User: The target is a STAS domain-containing protein from Actinomycetes.
Target sequence: MDLSISRKDVLDGTTVVSARGEVDMYTAPMLRDALNEAIDSGARRLVLDLGGVPFMDSVGLGVLVGRHKQLETVGGGLQLVAVSEPLMRVMRITGLKTVFVFHSTVDEALARLTAPQLDGAVSGAAG
Starting binder, a 64-residue minibinder: MESEKERMLLALEIVDLLIKEGLLNKEQLEEVLKEPQKEFGGNPEFKEIRRRYEEMIEEFEKRQ

Folding the sequences together gives this model.
């Protein structure tokens, strides 16, 4: 049980999930269950902070793929934060770089989702 | 100690998963397959792995 997960719900159906530890066949169910719980609670956009995750095996990557596919069916998606250099190399050669959106920090991911205007979103934001 | 061969096989496994889950269209598949060629194209063992990718492309096209 070398994986710890925390969760923070934010506005607009966005949930931040943070993981620390290894994600492999033994711990991947914990990550899957945490992401499923967020989705069941109404999250459509998940921000997954992987800054505490040094590497994933194929089982862990499969959890990410499955949750992303699930979220796409409702117009949402999975965004990844703080992916380590070794894991990013894996993302490139596996094609996951084309599937996921990546950010350096949680704040950057949330800034994209919460426009500077607090009154709501409009297409063609005013300056 | 991650060998280049281990990375090639992982890439093959995950691309296969992406195809099975329907997360790639034909154009994305072609782009995704360019990255292993760039990374491993000078490795003689990649020739055999490339044939496996070609089989995946054929299976993908049959499902279209």
């Amino acid at each position: 049980m070398d994986l710890s997960i925390s969760r923070k719900d934010v506005l607009d159906g966005t949930t931040v999930v943070s993981a620390r530890g290894e994600v492999d066949m033994y711990t991947a169910p914990m990550l899957r269950d945490a992401l499923n719980e967020a989705i069941d609670s109404g999250a459509r956009r998940l921000v997954l902070d992987l800054g505490g995750v040094p590497f994933m095996d194929s089982v862990g990557l499969g959890v990410l793929v499955g949750r992303h596919k699930q979220l796409e069916t409702v117009g949402g998606g999975l965004q990844l934060v703080a992916v380590s250099e070794p894991l990013m190399r894996v993302m490139r050669i596996t094609g996951l770089k084309t599937v996921f959106v990546f950010h350096s920090t949680v704040d950057e991911a949330l800034a994209r989702l919460t426009a500077p205007q607090l009154d709501g979103a409009v297409s063609g934001a005013a300056g | 100690m991650e060998s280049e061969k281990e990375r090639m096989l992982l890439a093959l496994e995950i691309v296969d998963l992406l195809i099975k889950e329907g997360l790639l269209n034909k154009e994305q598949l072609e782009e995704v397959l360019k990255e292993p060629q760039k990374e491993f194209g000078g490795n003689p063992e990649f020739k055999e792995i490339r044939r496996r990718y070609e089989e995946m492309i054929e299976e993908f096209e049959k499902r279209q």
Every structure and outcome discussed here is computed by a structure prediction model; none has been tested in the laboratory.
Step 1 puts phenylalanine in place of Ile14 and aspartate in place of Glu21. What does this pair do to the strength of the complex?

Expert: It is predicted to weaken it greatly, so the baseline stays. Ile14, on the binder's first helix, nestles against the target's Ser58, Leu61, Thr94 and Leu96. Further along, Glu21 forms a salt bridge with the target's Lys69, and its backbone hydrogen-bonds to the same residue. With both substitutions, the model finds no placement it trusts. Phenylalanine's extra bulk may not suit the Ile14 site, but the pair can't be separated.

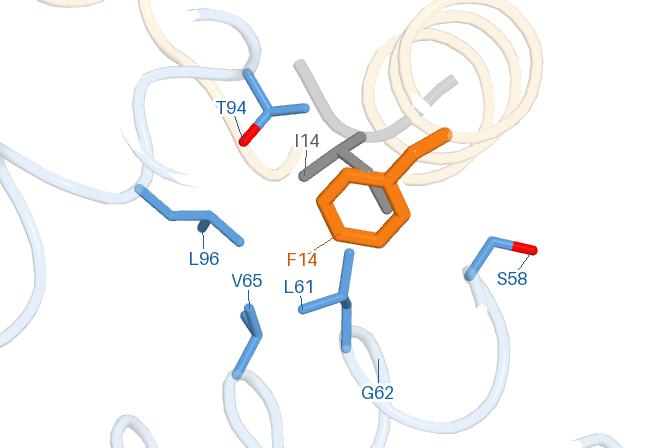
Phenylalanine (orange) in place of Ile14 (gray), near the target's Ser58, Leu61, Gly62, Val65, Thr94 and Leu96 (blue). Only one of the repeated predictions is pictured each time, with dashes for its possible hydrogen bonds; the text follows the consensus of the predictions, so the two can differ.

User: Step 2 combines arginine in place of Glu2, leucine in place of Ile14 and histidine in place of Leu23. Would this variant bind the target less well than the baseline?

Expert: Yes, much less well, according to the prediction, and the baseline is kept. Glu2 has no steady contact to lose, while Leu23, in the loop after the first helix, rests on the target's Lys69. The new complex has no reliable pose. Leucine is as nonpolar as isoleucine but branches differently, so shape may matter at position 14; the other two substitutions could equally be at fault.

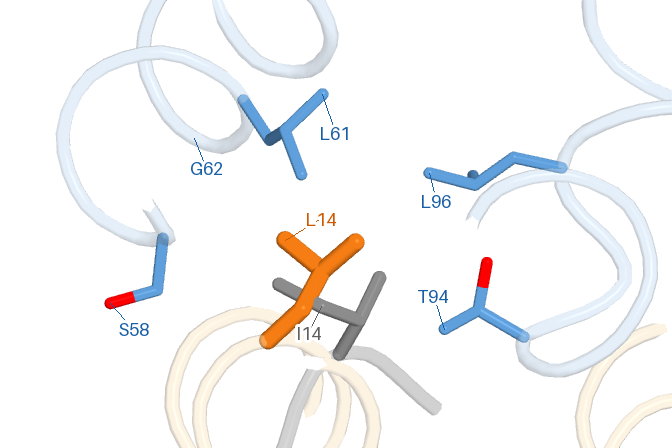
Leucine in place of Ile14, with the target's Ser58, Leu61, Gly62, Thr94 and Leu96.

User: Step 3 places tyrosine in place of Leu23 and valine in place of Glu39. Categorise the pair: affinity-enhancing, affinity-reducing, or affinity-neutral.

Expert: Affinity-reducing by prediction, and strongly so; the baseline is unchanged. Leu23 touches the target's Lys69, and Glu39, on the second helix, lies against the target's Ile93. Neither contact can be followed into the variant, because its modelled position is too uncertain. Tyrosine is bulkier and more polar than leucine, which may suit the loop poorly, though valine also removes a negative charge.

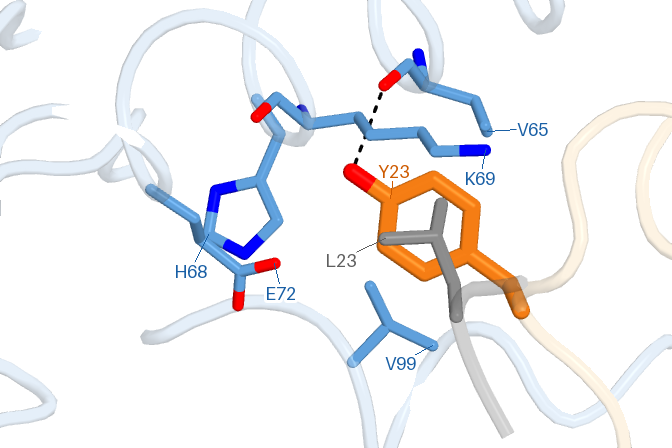
Tyrosine in place of Leu23, with the target's Val65, His68, Lys69, Glu72 and Val99.

User: Step 4 tries serine in place of Ile14 together with tryptophan in place of Glu39. What happens to the strength of the complex?

Expert: The prediction is a weaker complex, so the baseline stands. The binder takes up a different pose. Ser14 now touches the target's Val59 and Gly62, and its side chain hydrogen-bonds to the backbone of Val59. Trp39 finds no steady partner, where Glu39 had Ile93. Serine is small and polar, so the new hydrogen bond may not repay the nonpolar contact that isoleucine made.

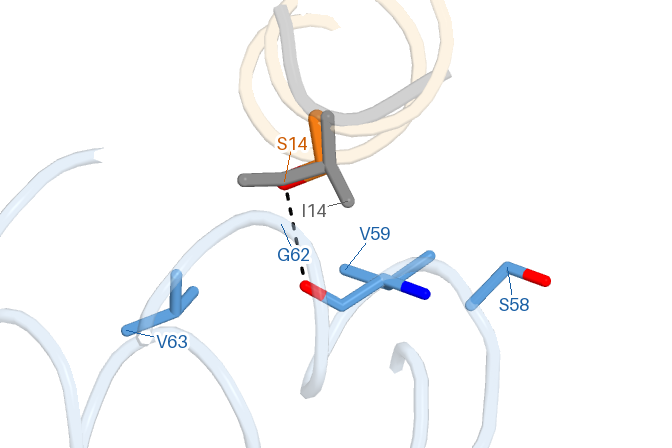
Serine in place of Ile14, the old binder laid onto the new pose, with the target's Ser58, Val59, Gly62 and Val63.

User: Step 5 has histidine in place of Glu2, lysine in place of Ala11 and tryptophan in place of Ile14. Is this variant expected to bind less well than the baseline?

Expert: Yes, far less well, and it is not carried forward. Ala11 sits on the first helix against the target's Ile93 and Thr94, one turn before Ile14. The model cannot place the altered binder with confidence. Lysine and tryptophan are both much larger than the residues they replace, so crowding is a plausible cause, but no single substitution can be blamed.

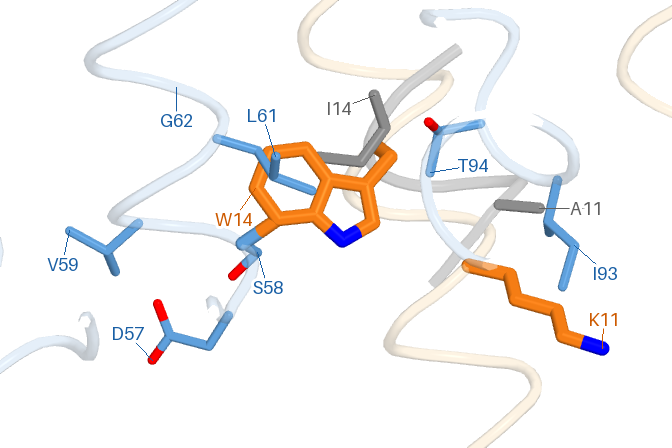
Tryptophan in place of Ile14 and lysine in place of Ala11, with the target's Asp57, Ser58, Val59, Leu61, Gly62, Ile93 and Thr94.

User: Step 6 brings asparagine in place of Leu17, valine in place of Leu18 and aspartate in place of Glu35. Affinity-enhancing, affinity-reducing, or affinity-neutral?

Expert: Affinity-reducing, with a large predicted loss; the baseline remains. Leu17 meets the target's Val65, and Leu18 reaches Val65, Gly95, Leu96 and Val99. Glu35, on the second helix, lies against the target's Arg92. No dependable arrangement survives the three changes. Asparagine puts a polar group where leucine met nonpolar Val65, which may contribute.

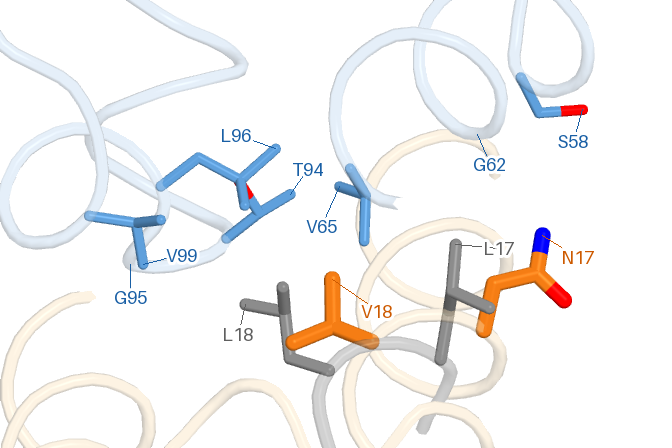
Valine in place of Leu18 and asparagine in place of Leu17, with the target's Ser58, Gly62, Val65, Thr94, Gly95, Leu96 and Val99.

User: Step 7 swaps in asparagine in place of Leu10 and tyrosine in place of Ala11. How does the pair affect the strength of the complex?

Expert: It weakens it, the model predicts, and the baseline is retained. Locally little seems lost: Asn10 keeps Leu10's contact with the target's Ser58 and adds a hydrogen bond, and Tyr11 still meets Ile93 and Thr94. Leu23 even gains His68. But Glu39 and Phe40, on the second helix, both lose Ile93. Tyrosine's bulk may push that helix away.

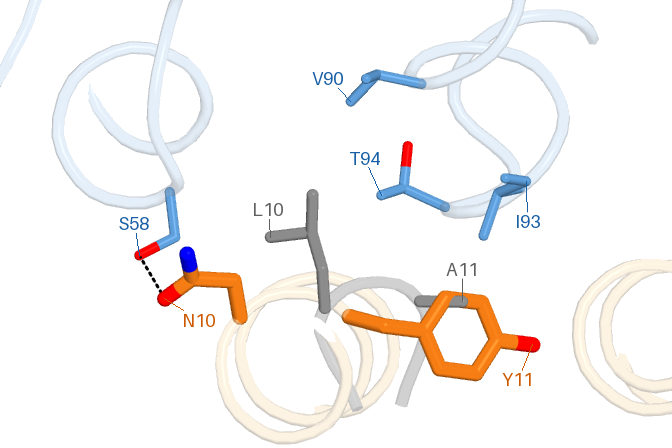
Tyrosine in place of Ala11 and asparagine in place of Leu10, with the target's Ser58, Val90, Ile93 and Thr94.

User: Step 8 uses valine in place of Ile14 and alanine in place of Leu24. Would it bind less well than the baseline?

Expert: Yes, much less well by prediction, so the baseline does not move. Ile14 has its four target contacts, while Leu24, in the loop, only grazes the target's Thr98 and Val99. The variant's pose is unresolved. Both new side chains are nonpolar but smaller, and may leave space unfilled.

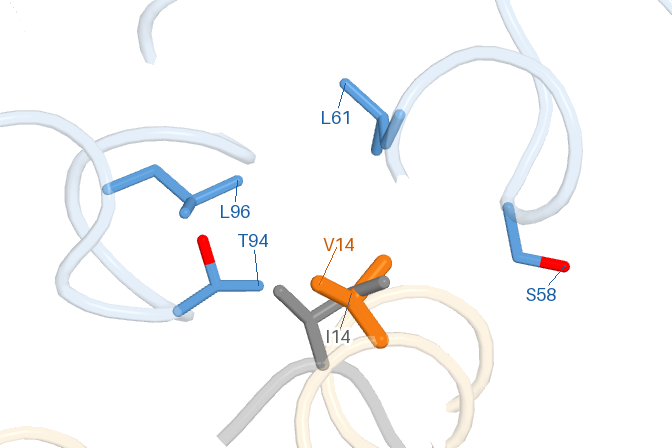
Valine in place of Ile14, with the target's Ser58, Leu61, Thr94 and Leu96.

User: Step 9 pairs tyrosine in place of Ile14 with methionine in place of Val32. Categorise it by its effect on affinity.

Expert: Affinity-reducing, again by a wide predicted margin; the baseline holds. Val32, on the second helix, touches the target's Gly95 and Thr98, and Ile14 sits as before. The model gives no credible position for either replacement. Tyrosine is both larger and more polar than isoleucine, a likely poor match for its nonpolar neighbours Leu61 and Leu96.

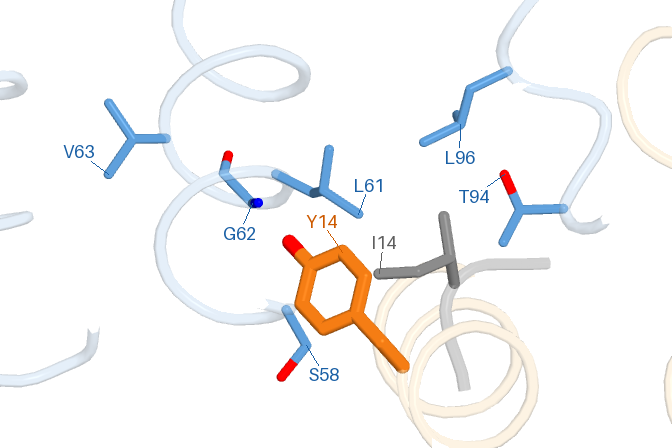
Tyrosine in place of Ile14, with the target's Ser58, Leu61, Gly62, Val63, Thr94 and Leu96.

User: Step 10 makes three substitutions: leucine in place of Arg7, methionine in place of Leu10 and lysine in place of Arg52. What does the set do to the strength of the complex?

Expert: It is predicted to strengthen it, and this variant becomes the new baseline. Arg7 merely skims the target's Arg89 and Ile93, whereas Leu7 settles on Ile93. Leu10 touches only Ser58; Met10 meets Asp57, Ser58, Leu61 and Thr94. Position 52, on the third helix, has no steady target contact either way. Methionine's longer nonpolar side chain probably explains its wider reach, but the gain belongs to the set.

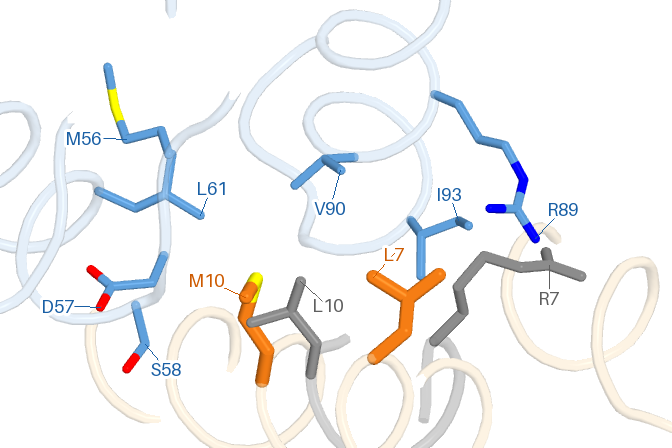
Methionine in place of Leu10 and leucine in place of Arg7, with the target's Met56, Asp57, Ser58, Leu61, Arg89, Val90 and Ile93.

User: On that baseline, step 11 sets valine in place of Leu18 and serine in place of Leu24. Would the variant bind less well?

Expert: Yes, far less well in the model's estimate, and it is dropped. Leu18 touches the target's Val65, Gly95, Leu96 and Val99; Leu24 has only slight contact with Thr98 and Val99. With no trustworthy pose, the contacts cannot show which substitution does the harm.

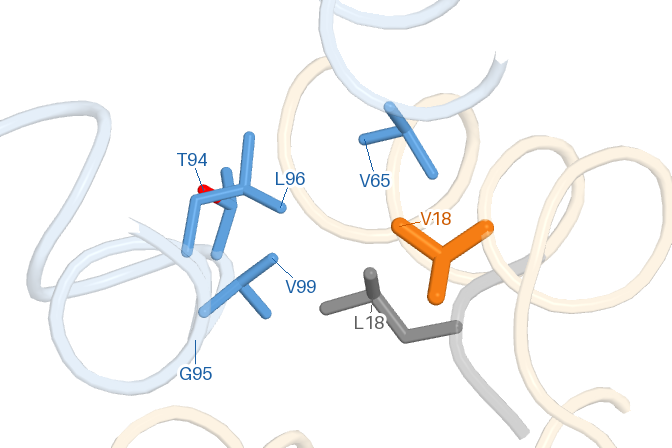
Valine in place of Leu18, with the target's Val65, Thr94, Gly95, Leu96 and Val99.

User: Step 12 groups isoleucine in place of Ala11, glutamate in place of Gln28 and serine in place of Glu35. Enhancing, reducing, or neutral for affinity?

Expert: Affinity-reducing, and severely, by prediction; the baseline stays. Ala11 lies against the target's Ile93 and Thr94. On the second helix, Gln28's side chain hydrogen-bonds to the backbone of Thr98, and Glu35 rests on Arg92. The model no longer settles on a pose. Isoleucine is nonpolar like alanine but bulkier, so space may be short at position 11.

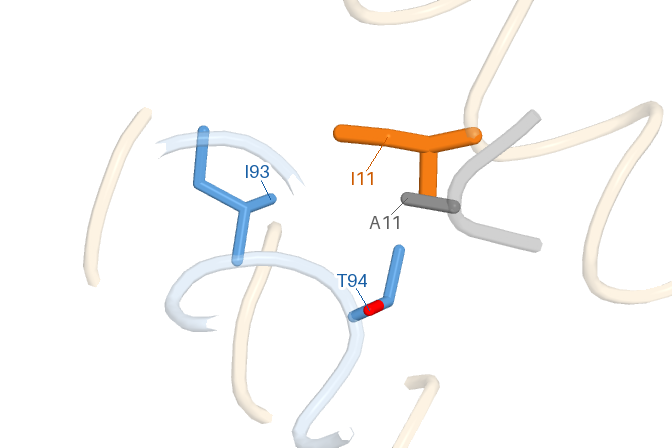
Isoleucine in place of Ala11, with the target's Ile93 and Thr94.

User: Step 13 introduces serine in place of Val15 and asparagine in place of Pro36. What is the effect on the strength of the complex?

Expert: A large strengthening is predicted, and the pair joins the baseline. Val15 rests on the target's Thr94; Ser15's side chain hydrogen-bonds to that residue's backbone instead. Pro36, on the second helix, scarcely meets Ile93, while Asn36's side chain hydrogen-bonds to Ile93's backbone. Leu23 gains Val99, although Met10 loses Thr94, Val32 loses Gly95 and Gln28 loses its hydrogen bond. The two new polar side chains plausibly outweigh those losses, but their shares are unknown.

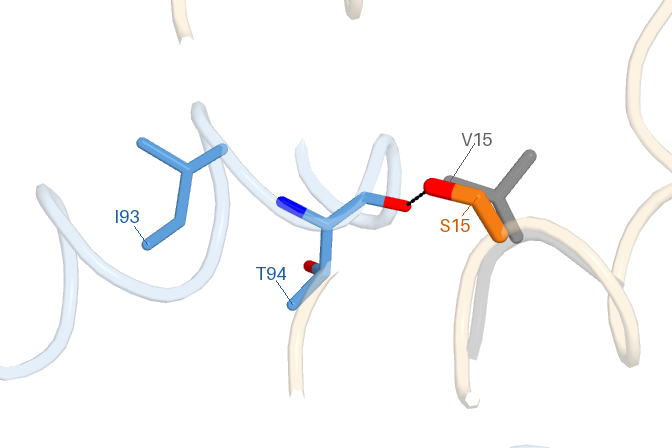
Serine in place of Val15, with the target's Ile93 and Thr94.

User: Step 14 applies leucine in place of Glu13, serine in place of Leu18 and tyrosine in place of Glu21. Would this bind less well than the baseline?

Expert: No, about as well by prediction, so it is not adopted. Leu13, like Glu13, only brushes the target's Ser58. Ser18 keeps just faint contact with Val65 and Leu96, and Ser15 loses its hydrogen bond to Thr94. In return, Tyr21 spreads over Val65, Gly66 and Lys69 while keeping the backbone hydrogen bond to Lys69; Leu23 gains His68, Leu24 gains Val99 and Gln28 bonds to Thr98. Tyrosine's larger surface may offset what Ser18 gives up.

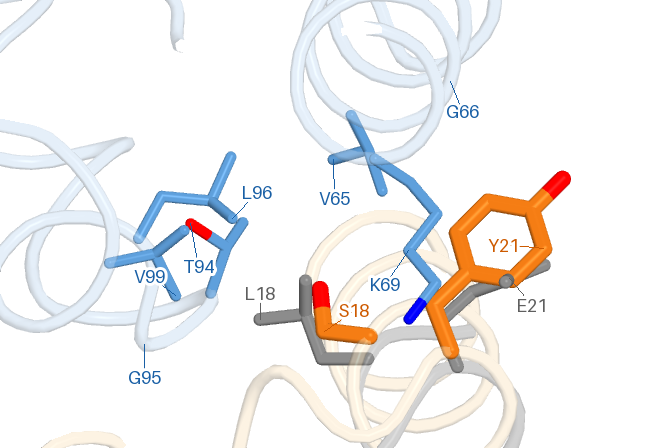
Serine in place of Leu18 and tyrosine in place of Glu21, with the target's Val65, Gly66, Lys69, Thr94, Gly95, Leu96 and Val99.

User: Step 15 involves glutamine in place of Glu21 and valine in place of Lys26. Categorise the pair.

Expert: Affinity-neutral, as predicted, and the baseline is left alone. Gln21 keeps the backbone hydrogen bond to the target's Lys69 but not the side-chain contact, and Leu23 also loses Lys69. Position 26 has no steady target contact before or after. Glutamine lacks glutamate's negative charge, so that charge may count for little here.

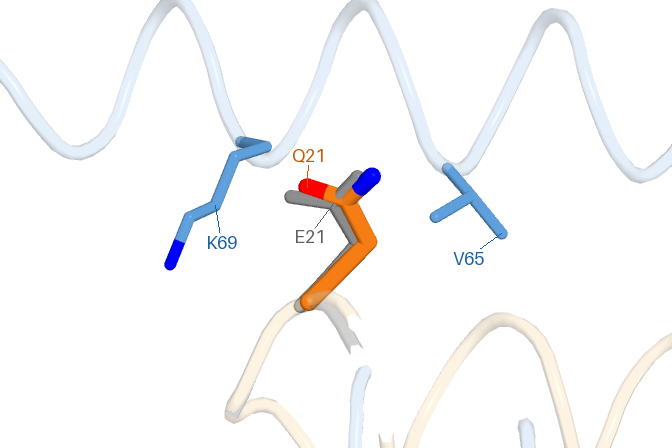
Glutamine in place of Glu21, with the target's Val65 and Lys69.

User: Step 16 installs proline in place of Glu2 and leucine in place of Phe60. What does this do to the strength of the complex?

Expert: It strengthens it, the model predicts, and the variant becomes the baseline. Glu2, near the start of the chain, has no steady target contact; Pro2 lies against the target's Phe55. Position 60, on the third helix, touches nothing steadily before or after. Nonpolar proline is a reasonable partner for an aromatic ring, though Leu60's part is unknown.

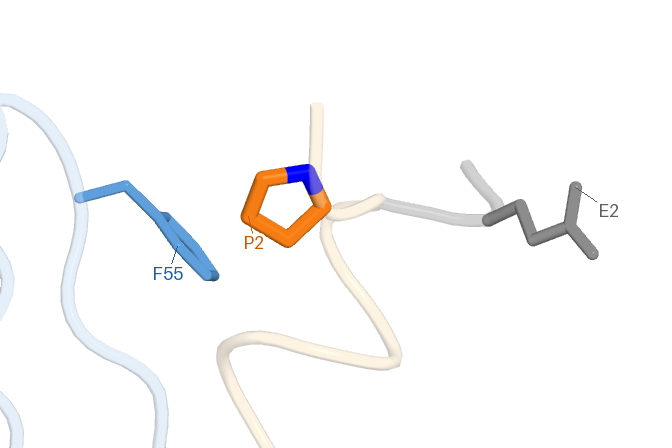
Proline in place of Glu2, the old binder laid onto the new pose, with the target's Phe55.

User: Step 17 features aspartate in place of Leu9, tyrosine in place of Leu23 and glutamate in place of Gln37. Does the model expect weaker binding than the baseline?

Expert: Yes, much weaker, and the baseline is kept. Yet Tyr23 gains contacts: beyond Leu23's Lys69 and Val99, it reaches Val65 and His68 and hydrogen-bonds to Glu72 and the backbone of Lys69. Met10 loses Leu61. Positions 9 and 37 have no steady target contact in either version. The contacts don't account for so large a drop; a charge in place of nonpolar Leu9 might disturb the binder itself.

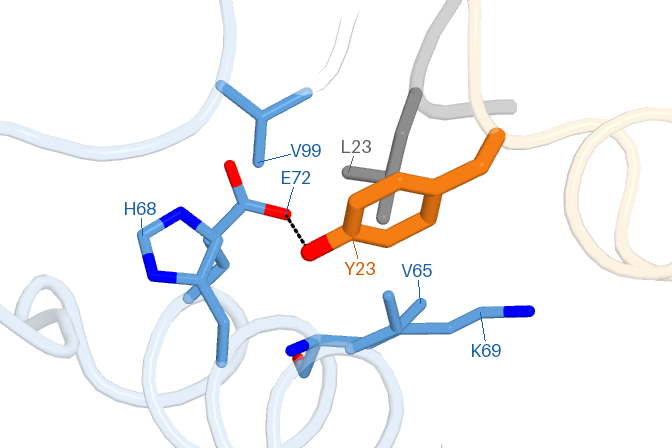
Tyrosine in place of Leu23, with the target's Val65, His68, Lys69, Glu72 and Val99.

User: Which design finishes best?

Expert: The step 16 variant, predicted to bind far better than the starting design. It carries Pro2, Leu7, Met10, Ser15, Asn36, Lys52 and Leu60.
Final binder: MPSEKELMLMALEISDLLIKEGLLNKEQLEEVLKENQKEFGGNPEFKEIRRKYEEMIEELEKRQ

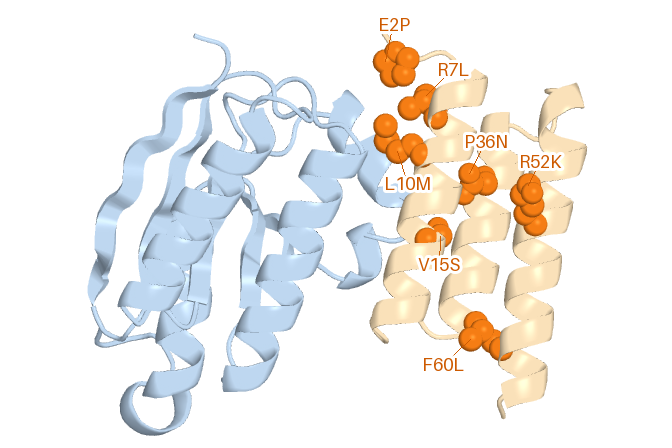
The whole final complex, target pale blue and binder pale orange, with the side chains that differ from the start as orange spheres.

User: What does this target want from a binder?

Expert: The predictions favor a first helix with a nonpolar face. Ile14 is its centre, against the target's Ser58, Leu61, Thr94 and Leu96; phenylalanine, leucine, serine, tryptophan, valine and tyrosine all accompany losses there, though always beside other substitutions. Met10 adds nonpolar reach, and Leu17 and Leu18 cover Val65. Leu18 is less clear-cut: valine appears in two poor variants, serine in a neutral one. Position 11 seems to want small alanine, since lysine, tyrosine and isoleucine all come with losses.

Polar side chains pay where they can meet the target's backbone: Ser15 at Thr94 and Asn36 at Ile93, a pair tested only together. Glu39 forms a salt bridge with Arg89 in the final model, and both variants that replace it do worse. Position 21 is more forgiving, as tyrosine and glutamine appear in neutral variants. In the loop, Leu23 is the safer choice over tyrosine or histidine, and Pro2 offers a nonpolar touch on Phe55.

What to avoid, then, is bulk at position 11, any replacement of Ile14 without good reason, and trusting added contacts alone: Tyr23 gains several in a variant predicted to be far weaker. Most of these lessons come from combined substitutions, so each would need testing singly.